The site on this NIPSNAP domain-containing protein from Chloroflexota posed a problem of mixed chemistry. Its largely helical surface set glutamates beside lysines and an arginine, with a small hydrophobic patch nearby, so an antibody had to accommodate both kinds of charge while fitting against nonpolar groups. All the structures and binding outcomes described here came from computation, and none was measured.

The target sequence was: MDQMRSYTINKGMMDSWIKLFESGIKPAHEAVGMPVVATWVNADHNQFIWVRRFPDGADVPAKESEFRESEGFKSLGTQPGDHIAKMDVQNLEQGKLAA

The starting antibody Fv was: VH: EVQLQQSGPELVQPGASVKISCKTSGYTFTKGAMHWVKQSHGKSLEWIGGILTRSDKTSYKQSFKDKATLTVDKSSSTAYMELNSLTSEDSAVYYCATIGLRYWGQGTLVTVSA VL: DILLTQSPAILSVSPGERVSFSCRASQSVLDELHWFQQRINGSPRLLIEYITNLASGIPSRFSGSGSGTDFTLTINSVESEDIADYYCQQSYGDGRTFGSGTKLEIK

Folding the sequences together gives this model.
């Protein structure tokens, strides 16, 4: 299962956010087996859109709790939240496209 | 099935210490934190702290840093909370909870006699 | 120090009525707001996590809404088994805080 997350980033903080994401958030996800699949920044440069992947058959709420309580993520403190004005989250199933 | 089984009620004298156990089953003990919560009679819930069960790293609410000590025994999948220097203000029900606060123990009543 | 203010302290309703519980945070907690039920002599029970996500085994008459600092738990049609205390809880940052609770009474 993949999860798309759309973050509105506080004004002037996108470059700082990207550095934090690359140095901390992405490695913290990899450490618990929830790899970052893709990232985007919108044309107005105020939204960061990204997808993370859960292991096949995972209990998604339990895996989210494992991540949020992991050493890698907790070491970031309030830094992630300090950048984020708004969060939108969608759970995604694989699209059934013709082969 | 996730289960958290706490040790039984304690009646203790002021100044003593007590150690409450929380034995777990039905999930991977080392993948997260164990949290402890206090509820005094007629009052709301108060988070005491948590322990990362893999690394033993602890985090405490400031008011509990000198009161509570959290430990784990990985070989028995059991978490412990020790409360020291007990006073009547420590009389409460104490809960363990895990996978965030999704699964809860049954609570342990601690009564500190006058 | 994130404070969660719940209002009212007591809600008294008839069976089948719609009821809403209010929780207000002293600062933004993003999506880190959760709701618990505690029946008399029982342990807290997770109802809703991350504002809107119904926990496993919780009836669909429960729902959550809100954002940032203002959050609402709603029971669409109250049943007698819903007599309990209800708490909001935040997990933003390193600490966790519970609200003071709202007691639900059935007339």
């Amino acid at each position: 299962m993949d999860q798309m997350r759309s973050y509105t980033i506080n004004k002037g903080m996108m470059d700082s956010w990207i550095k934090l994401f690359e140095s901390g958030i992405k490695p913290a996800h990899e450490a618990v087996g929830m790899p970052v699949v893709a990232t985007w920044v919108n044309a107005d440069h105020n939204q960061f859109i990204w997808v993370r992947r859960f292991p096949d058959g995972a209990d998604v709420p339990a895996k989210e709790s494992e991540f949020r309580e992991s050493e890698g993520f907790k070491s970031l403190g309030t830094q992630p939240g300090d950048h984020i004005a708004k969060m939108d989250v969608q759970n995604l199933e694989q699209g059934k496209l013709a082969a | 099935e996730v289960q958290l089984q706490q040790s039984g009620p304690e009646l203790v004298q002021p100044g003593a210490s007590v150690k409450i156990s929380c034995k777990t089953s039905g999930y991977t003990f080392t993948k997260g934190a164990m949290h402890w919560v206090k509820q005094s009679h007629g009052k709301s819930l108060e988070w005491i702290g948590g322990i990362l069960t893999r690394s033993d790293k602890t985090s405490y609410k400031q008011s509990f840093k000198d009161k509570a000590t959290l430990t784990v025994d990985k070989s028995s999948s059991t978490a412990y909370m020790e409360l020291n220097s007990l006073t009547s203000e420590d009389s409460a029900v104490y809960y363990c909870a895990t996978i965030g606060l999704r699964y809860w123990g049954q609570g342990t009543l601690v009564t500190v006699s006058a | 120090d994130i404070l969660l203010t719940q209002s009212p302290a007591i809600l008294s309703v008839s069976p089948g009525e719609r009821v809403s519980f209010s929780c207000r945070a002293s600062q933004s907690v993003l999506d880190e707001l959760h709701w618990f039920q505690q029946r008399i002599n029982g342990s807290p029970r997770l109802l809703i996590e991350y504002i809107t996500n119904l926990a496993s085994g919780i009836p669909s008459r429960f729902s959550g809404s809100g954002s940032g600092t203002d959050f609402t738990l709603t029971i669409n049609s109250v049943e007698s088994e819903d007599i309990a205390d209800y708490y909001c809880q935040q997990s933003y940052g390193d600490g966790r805080t519970f609200g003071s609770g709202t007691k639900l009474e059935i007339k």

Numbering runs sequentially along each chain, and residues without a heavy-chain or light-chain label are the target's. At the start, heavy-chain A33 and H35 and light-chain R96 converged on E69, while light-chain E32 and Y50 met R68. Heavy-chain I99 and R102 rested against A62 and P61, and light-chain L30 covered I84 and M87. A script chose the swaps, and each mutant was compared with its parent, the best design up to that point.

The first mutant combined light-chain D31L and Y92I and was expected to be a much weaker binder. Light-chain D31, in CDR-L1, had lain against M87, and light-chain Y92, in CDR-L3, against G81. The mutant could not be placed reliably on the target. Leucine might seem a natural neighbor for methionine, but the pair also gave up a broad aromatic ring, and the cost of each swap could not be separated.

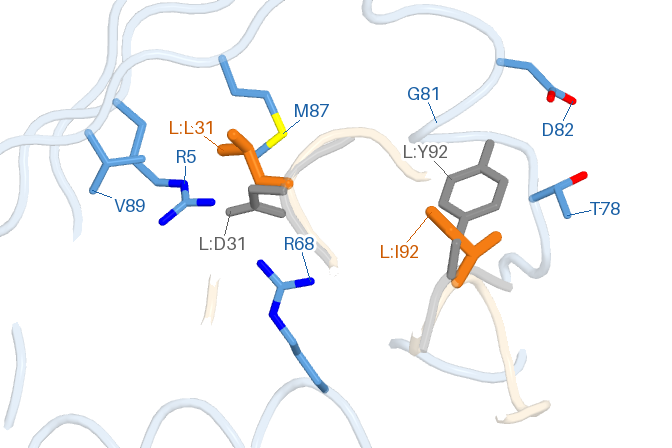
Light-chain D31L and Y92I overlaid on the parent's pose near G81 and M87, with old side chains gray, new ones orange and target residues blue. Dashes in these pictures mark polar contacts in a single prediction; some don't hold up in repeat predictions, and the text doesn't count them.

Heavy-chain L52M with S55V, both in CDR-H2, was predicted to be very harmful. The leucine had packed against E69 and E71, and the serine had hydrogen-bonded to E71. Valine has no hydroxyl to offer a carboxylate, which may have mattered, but no dependable pose emerged to show whether it or the more flexible methionine was responsible.

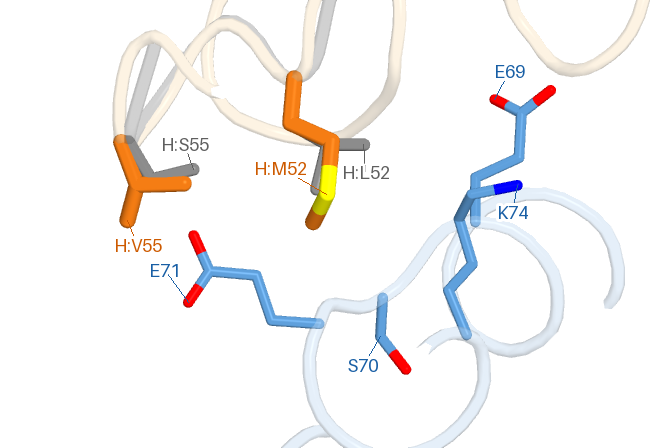
Heavy-chain L52M and S55V overlaid on the parent's pose beside E69 and E71.

With heavy-chain G32Q and L52V, the design was expected to be a stronger binder. The glycine in CDR-H1 had only grazed E69, whereas glutamine reached out to hydrogen-bond with S65 and the backbone of A62. The shorter valine kept only slight contact with E69 and K74. Heavy-chain R102 gained a hydrogen bond to the P61 backbone, and heavy-chain A33 lost its backbone bond to E69. The glutamine looked the likelier contributor, though this pairing could not establish that. Both swaps were carried forward in a new parent.

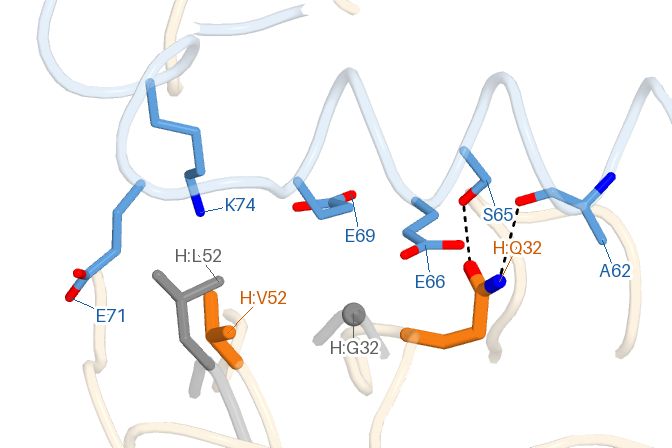
Heavy-chain G32Q and L52V with A62, S65, E69 and K74.

Light-chain L30I was predicted to be harmless, though no improvement, and the parent stayed. Leucine in this CDR-L1 position had touched G81, I84 and M87. Isoleucine kept G81 and M87 but let go of I84, suggesting that an aliphatic side chain of the same size could cover the patch adequately.

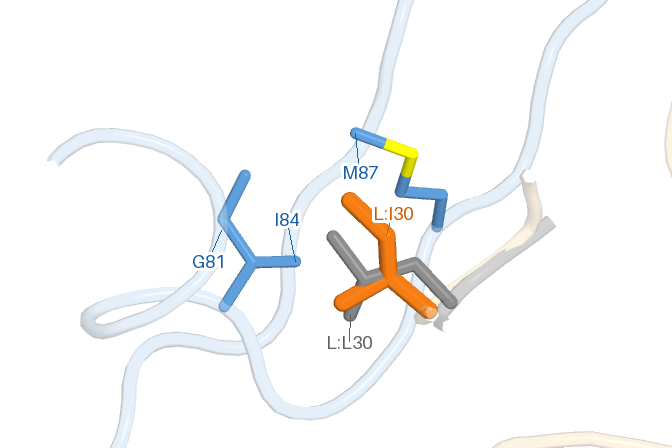
Light-chain L30I with G81, I84 and M87.

The mutant bearing heavy-chain I99L and light-chain L30W was expected to be a weaker binder. The pose shifted, and the new leucine in CDR-H3 left A62 and merely brushed E93. Tryptophan reached G81 and M87 but not I84. Light-chain D31 found a salt bridge with R5, while heavy-chain K31 moved away from K63 and E66 and heavy-chain Q32 lost S65. Either change of shape could have displaced the antibody, and the new salt bridge apparently did not compensate.

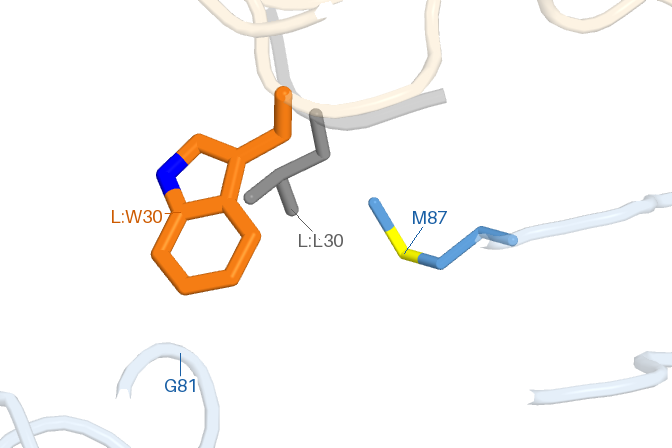
Light-chain L30W near G81 and M87, with the parent overlaid on the mutant's pose.

Heavy-chain S55I together with light-chain Y50R left predicted binding about the same, and neither was kept. Heavy-chain position 55 had no lasting contact in this parent or the mutant. In CDR-L2, the tyrosine had packed against R68 and hydrogen-bonded to it. Arginine instead formed a salt bridge with E64 but brought its positive charge close to R68, so attraction and repulsion may have offset each other. Light-chain Y92 gained a hydrogen bond to the G81 backbone, while heavy-chain R102 lost its bond to P61.

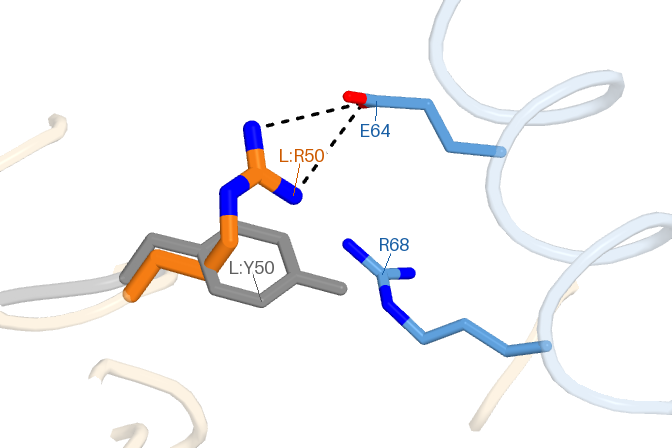
Light-chain Y50R with E64 and R68.

For heavy-chain A33L plus light-chain L30M, the prediction was a far weaker binder. The alanine had sat against E69, and the light-chain leucine on the G81, I84 and M87 patch. A larger side chain could have crowded the polar groups gathered around E69, but the mutant's placement was too uncertain to confirm this or to clear the methionine.

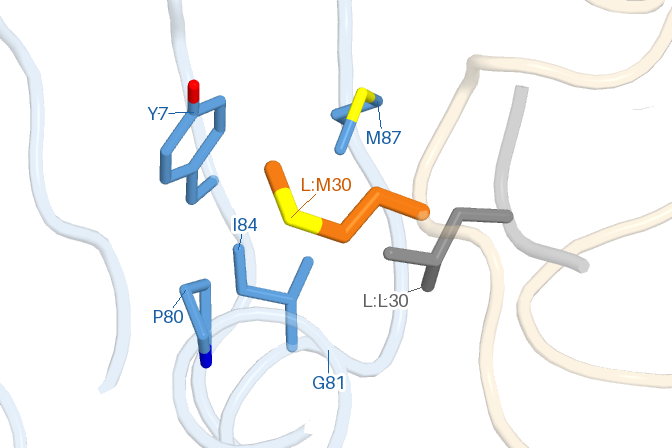
Light-chain L30M with G81, I84 and M87.

Pairing light-chain L30N with Y50W was predicted to be severely harmful and yielded no trustworthy pose. Asparagine put a polar amide where leucine had met I84 and M87, and tryptophan put a larger ring where tyrosine had bonded to R68. Poorer hydrophobic packing and crowding were both plausible causes.

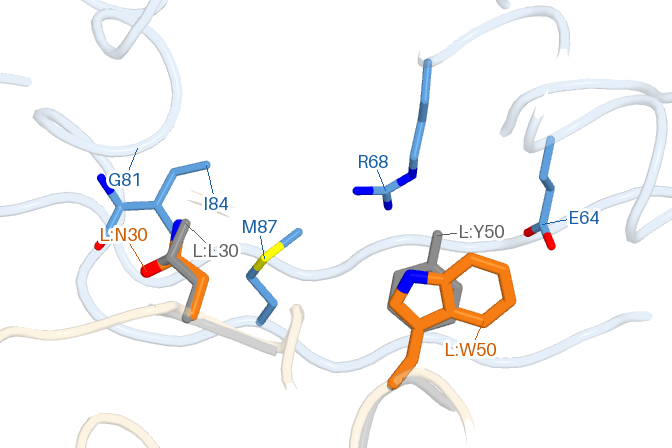
Light-chain L30N and Y50W overlaid on the parent's pose near E64, R68, I84 and M87.

Heavy-chain K31Q and Q32D gave a mutant expected to bind far more weakly, with no well-defined position on the target. The lysine had packed against E66, though close to the like charge of K63, and the glutamine had bonded to A62 and S65. Aspartate is shorter and cannot donate hydrogen bonds as an amide does. The pair also made CDR-H1 more negative beside an acidic helix, which may have outweighed any relief near K63.

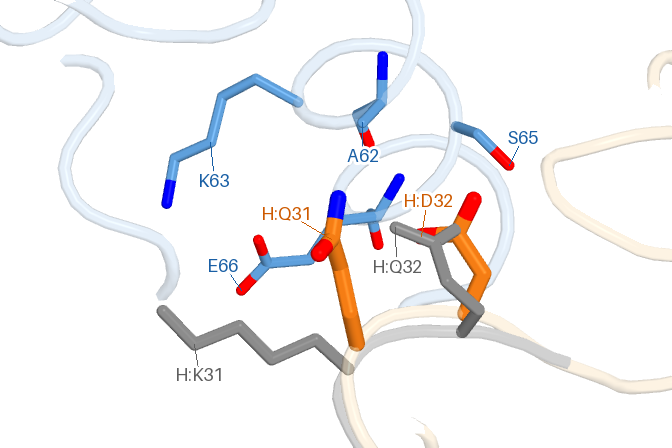
Heavy-chain K31Q and Q32D overlaid on the parent's pose beside A62, K63, S65 and E66.

Heavy-chain I99M with light-chain G93S was predicted to be harmful. Methionine still rested on A62, and light-chain position 93 had no persistent contact as glycine or serine. The visible change was around S65, which lost its hydrogen bonds to heavy-chain Q32 and the heavy-chain G100 backbone, gaining one to heavy-chain R102 instead.

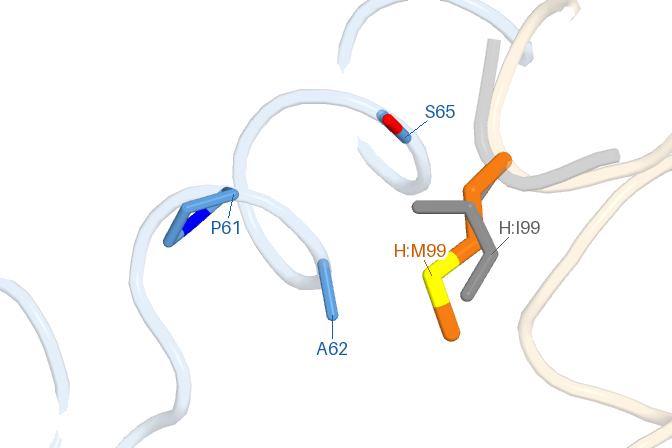
Heavy-chain I99M with P61, A62 and S65.

Light-chain Y50F and Y92W were together predicted to be harmless but of no benefit, and were not kept. Phenylalanine stayed against R68 without the tyrosine's hydrogen bond, and tryptophan lay on T78 and G81 as its predecessor had. Heavy-chain R102 lost its bond to P61, and light-chain L30 slipped off G81. In this parent, aromatic packing seemed sufficient at both positions without the hydroxyls.

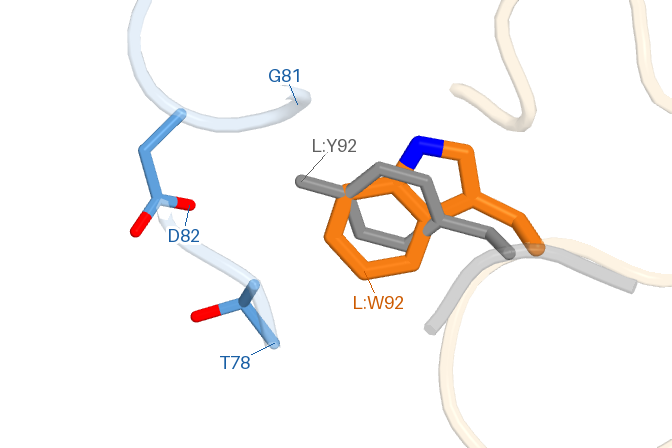
Light-chain Y92W with T78, G81 and D82.

On its own, heavy-chain I99M was expected to make a weaker binder, so the earlier loss had not required light-chain G93S. Contact with A62 survived, but the heavy-chain G100 backbone again lost its hydrogen bond to S65. Isoleucine, branched close to the backbone, may have held CDR-H3 in a shape that methionine and leucine supported less well.

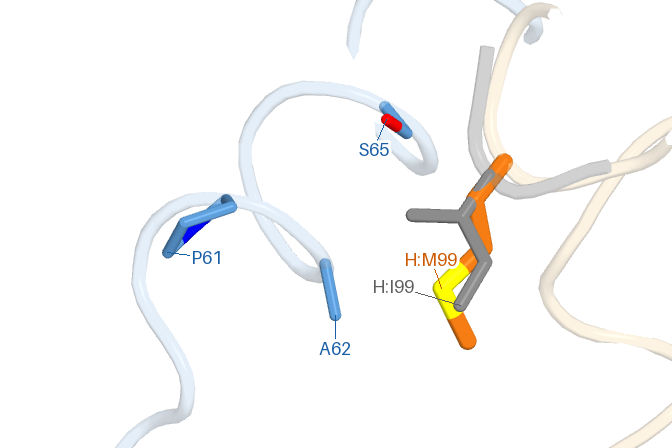
Heavy-chain I99M alone, with P61, A62 and S65.

Heavy-chain Q32G, a reversion to the starting residue, was predicted to be strongly harmful. It removed the side chain that had bonded to A62 and S65, and no reliable pose remained. Because heavy-chain V52 was still present, this mutant isolated the glutamine's importance: the valine alone could not sustain the earlier predicted gain.

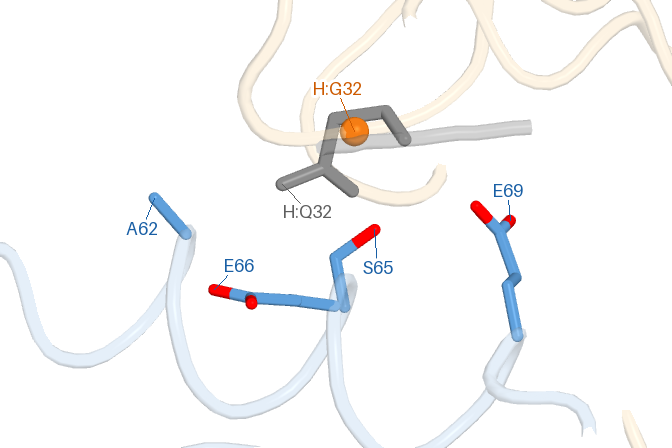
Heavy-chain Q32G with A62, S65, E66 and E69.

The combination of heavy-chain T53A and light-chain D94N was expected to be a much stronger binder. Neither original residue had held a steady contact, and the alanine made none either. The asparagine in CDR-L3, however, packed against K74 and hydrogen-bonded to its backbone. An amide can donate to a backbone carbonyl where aspartate cannot, a plausible explanation, although an indirect effect of the alanine was not excluded. Light-chain Y92 gained a bond to the G81 backbone, heavy-chain K31 moved away from K63, and heavy-chain R102 lost its bond to P61. This mutant became the parent.

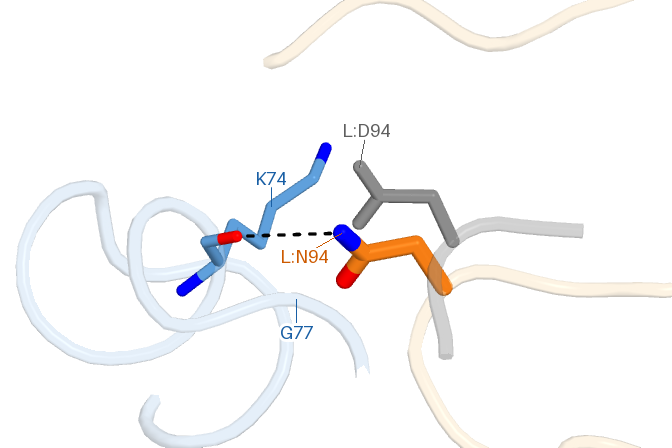
Light-chain D94N with K74 and G77.

Light-chain R96G was predicted to be highly harmful. The CDR-L3 arginine had formed a salt bridge with E69, and without it the antibody could not be positioned with any certainty. Glycine removed both charge and bulk, probably leaving this glutamate poorly compensated within the interface.

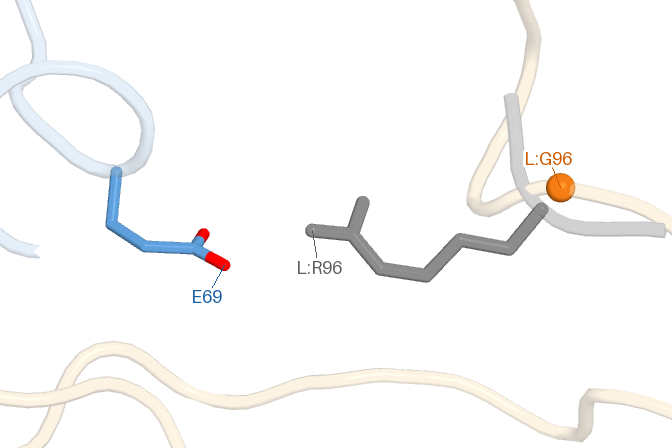
Light-chain R96G overlaid on the parent's pose beside E69.

Light-chain Y50R, now alone, was predicted to be helpful and was carried into a new parent. Here the tyrosine had only skimmed R68, so there was little to give up. Arginine again formed a salt bridge with E64, this time without a close approach to R68. Heavy-chain I99 added packing against S65, although heavy-chain K31 returned to the vicinity of K63. The contrast with the earlier neutral result may have reflected the changed parent or the absence of heavy-chain S55I.

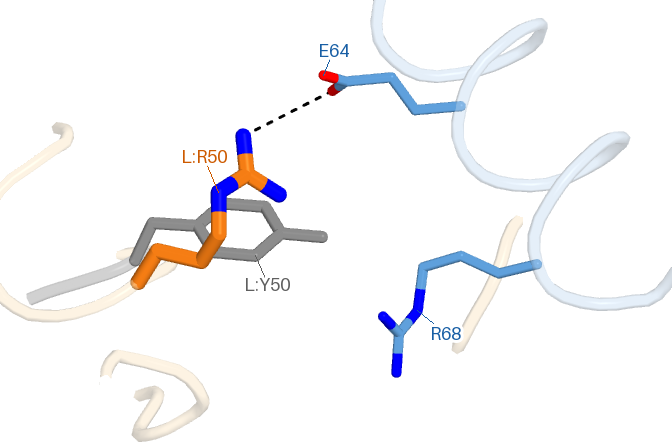
Light-chain Y50R alone, with E64 and R68.

A mutant with light-chain L30P and G93E was expected to be a far weaker binder, and its pose was unresolved. Proline would have constrained CDR-L1 while withdrawing the leucine from G81, I84 and M87. Glutamate added bulk and charge where glycine had lightly touched R68, G77 and T78. Either could have spoiled the fit.

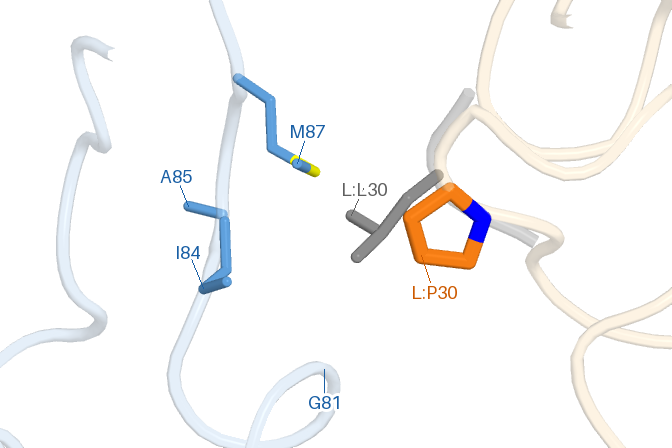
Light-chain L30P overlaid on the parent's pose near G81, I84 and M87.

Light-chain L30H with G93S was predicted to be very harmful, again without a credible pose. Histidine offered a polar ring to the hydrophobic patch that leucine had covered, and serine added a side chain close to R68, G77 and T78. Neither swap was tested alone, so their shares of the loss remained unknown.

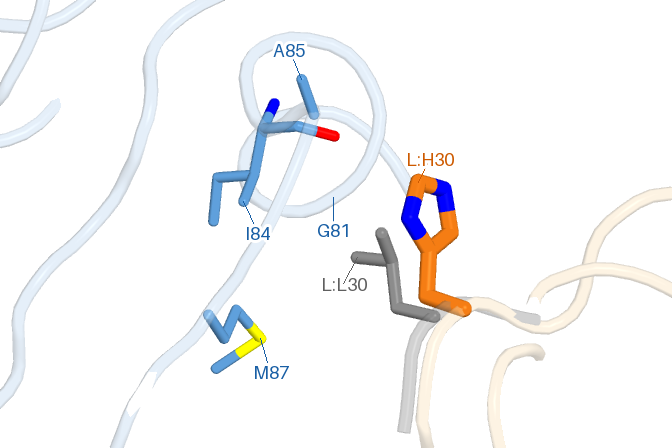
Light-chain L30H overlaid on the parent's pose near G81, I84 and M87.

The best design overall carried heavy-chain G32Q, L52V and T53A with light-chain Y50R and D94N. It had a confidently modelled interface and was expected to be a much stronger binder than the starting antibody.

Its sequence was: VH: EVQLQQSGPELVQPGASVKISCKTSGYTFTKQAMHWVKQSHGKSLEWIGGIVARSDKTSYKQSFKDKATLTVDKSSSTAYMELNSLTSEDSAVYYCATIGLRYWGQGTLVTVSA VL: DILLTQSPAILSVSPGERVSFSCRASQSVLDELHWFQQRINGSPRLLIERITNLASGIPSRFSGSGSGTDFTLTINSVESEDIADYYCQQSYGNGRTFGSGTKLEIK

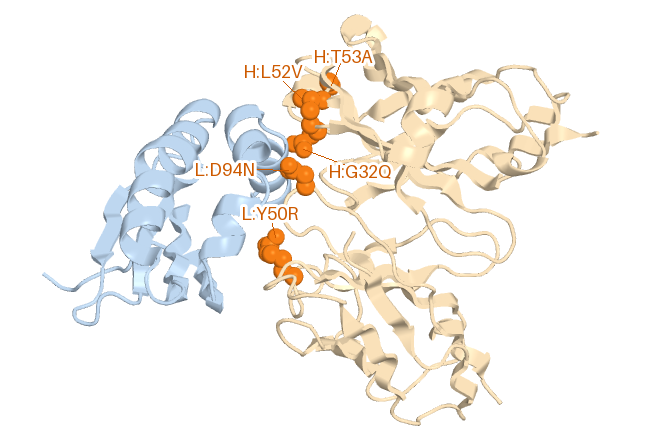
The whole final complex, with the target pale blue, the antibody pale orange and side chains that differ from the start as orange spheres.

Taken together, the predictions favored matched charges along the target's helical face: light-chain R96 against E69, supported by a hydrogen bond from heavy-chain H35, and light-chain R50 against E64. Light-chain E32 with R68 and heavy-chain K57 with E71 completed the pattern, though neither was varied. They also favored neutral amides that reached the target's backbone, most clearly heavy-chain Q32 at A62 and S65, and probably light-chain N94 at K74. For packing, they preferred isoleucine at heavy-chain 99, leucine or isoleucine at light-chain 30, and an aromatic ring at light-chain 92, where the final tyrosine lay on T78 and G81 and hydrogen-bonded to G81 and D82.

The clearest swaps to avoid were glycine at heavy-chain 32 or light-chain 96 and methionine at heavy-chain 99. On weaker evidence from paired swaps, the predictions also discouraged aspartate at heavy-chain 32, extra bulk at heavy-chain 33, and polar, aromatic, proline or methionine replacements at light-chain 30. They favored keeping a compact aliphatic side chain on the hydrophobic patch and giving the charged and polar groups around it partners of the right reach.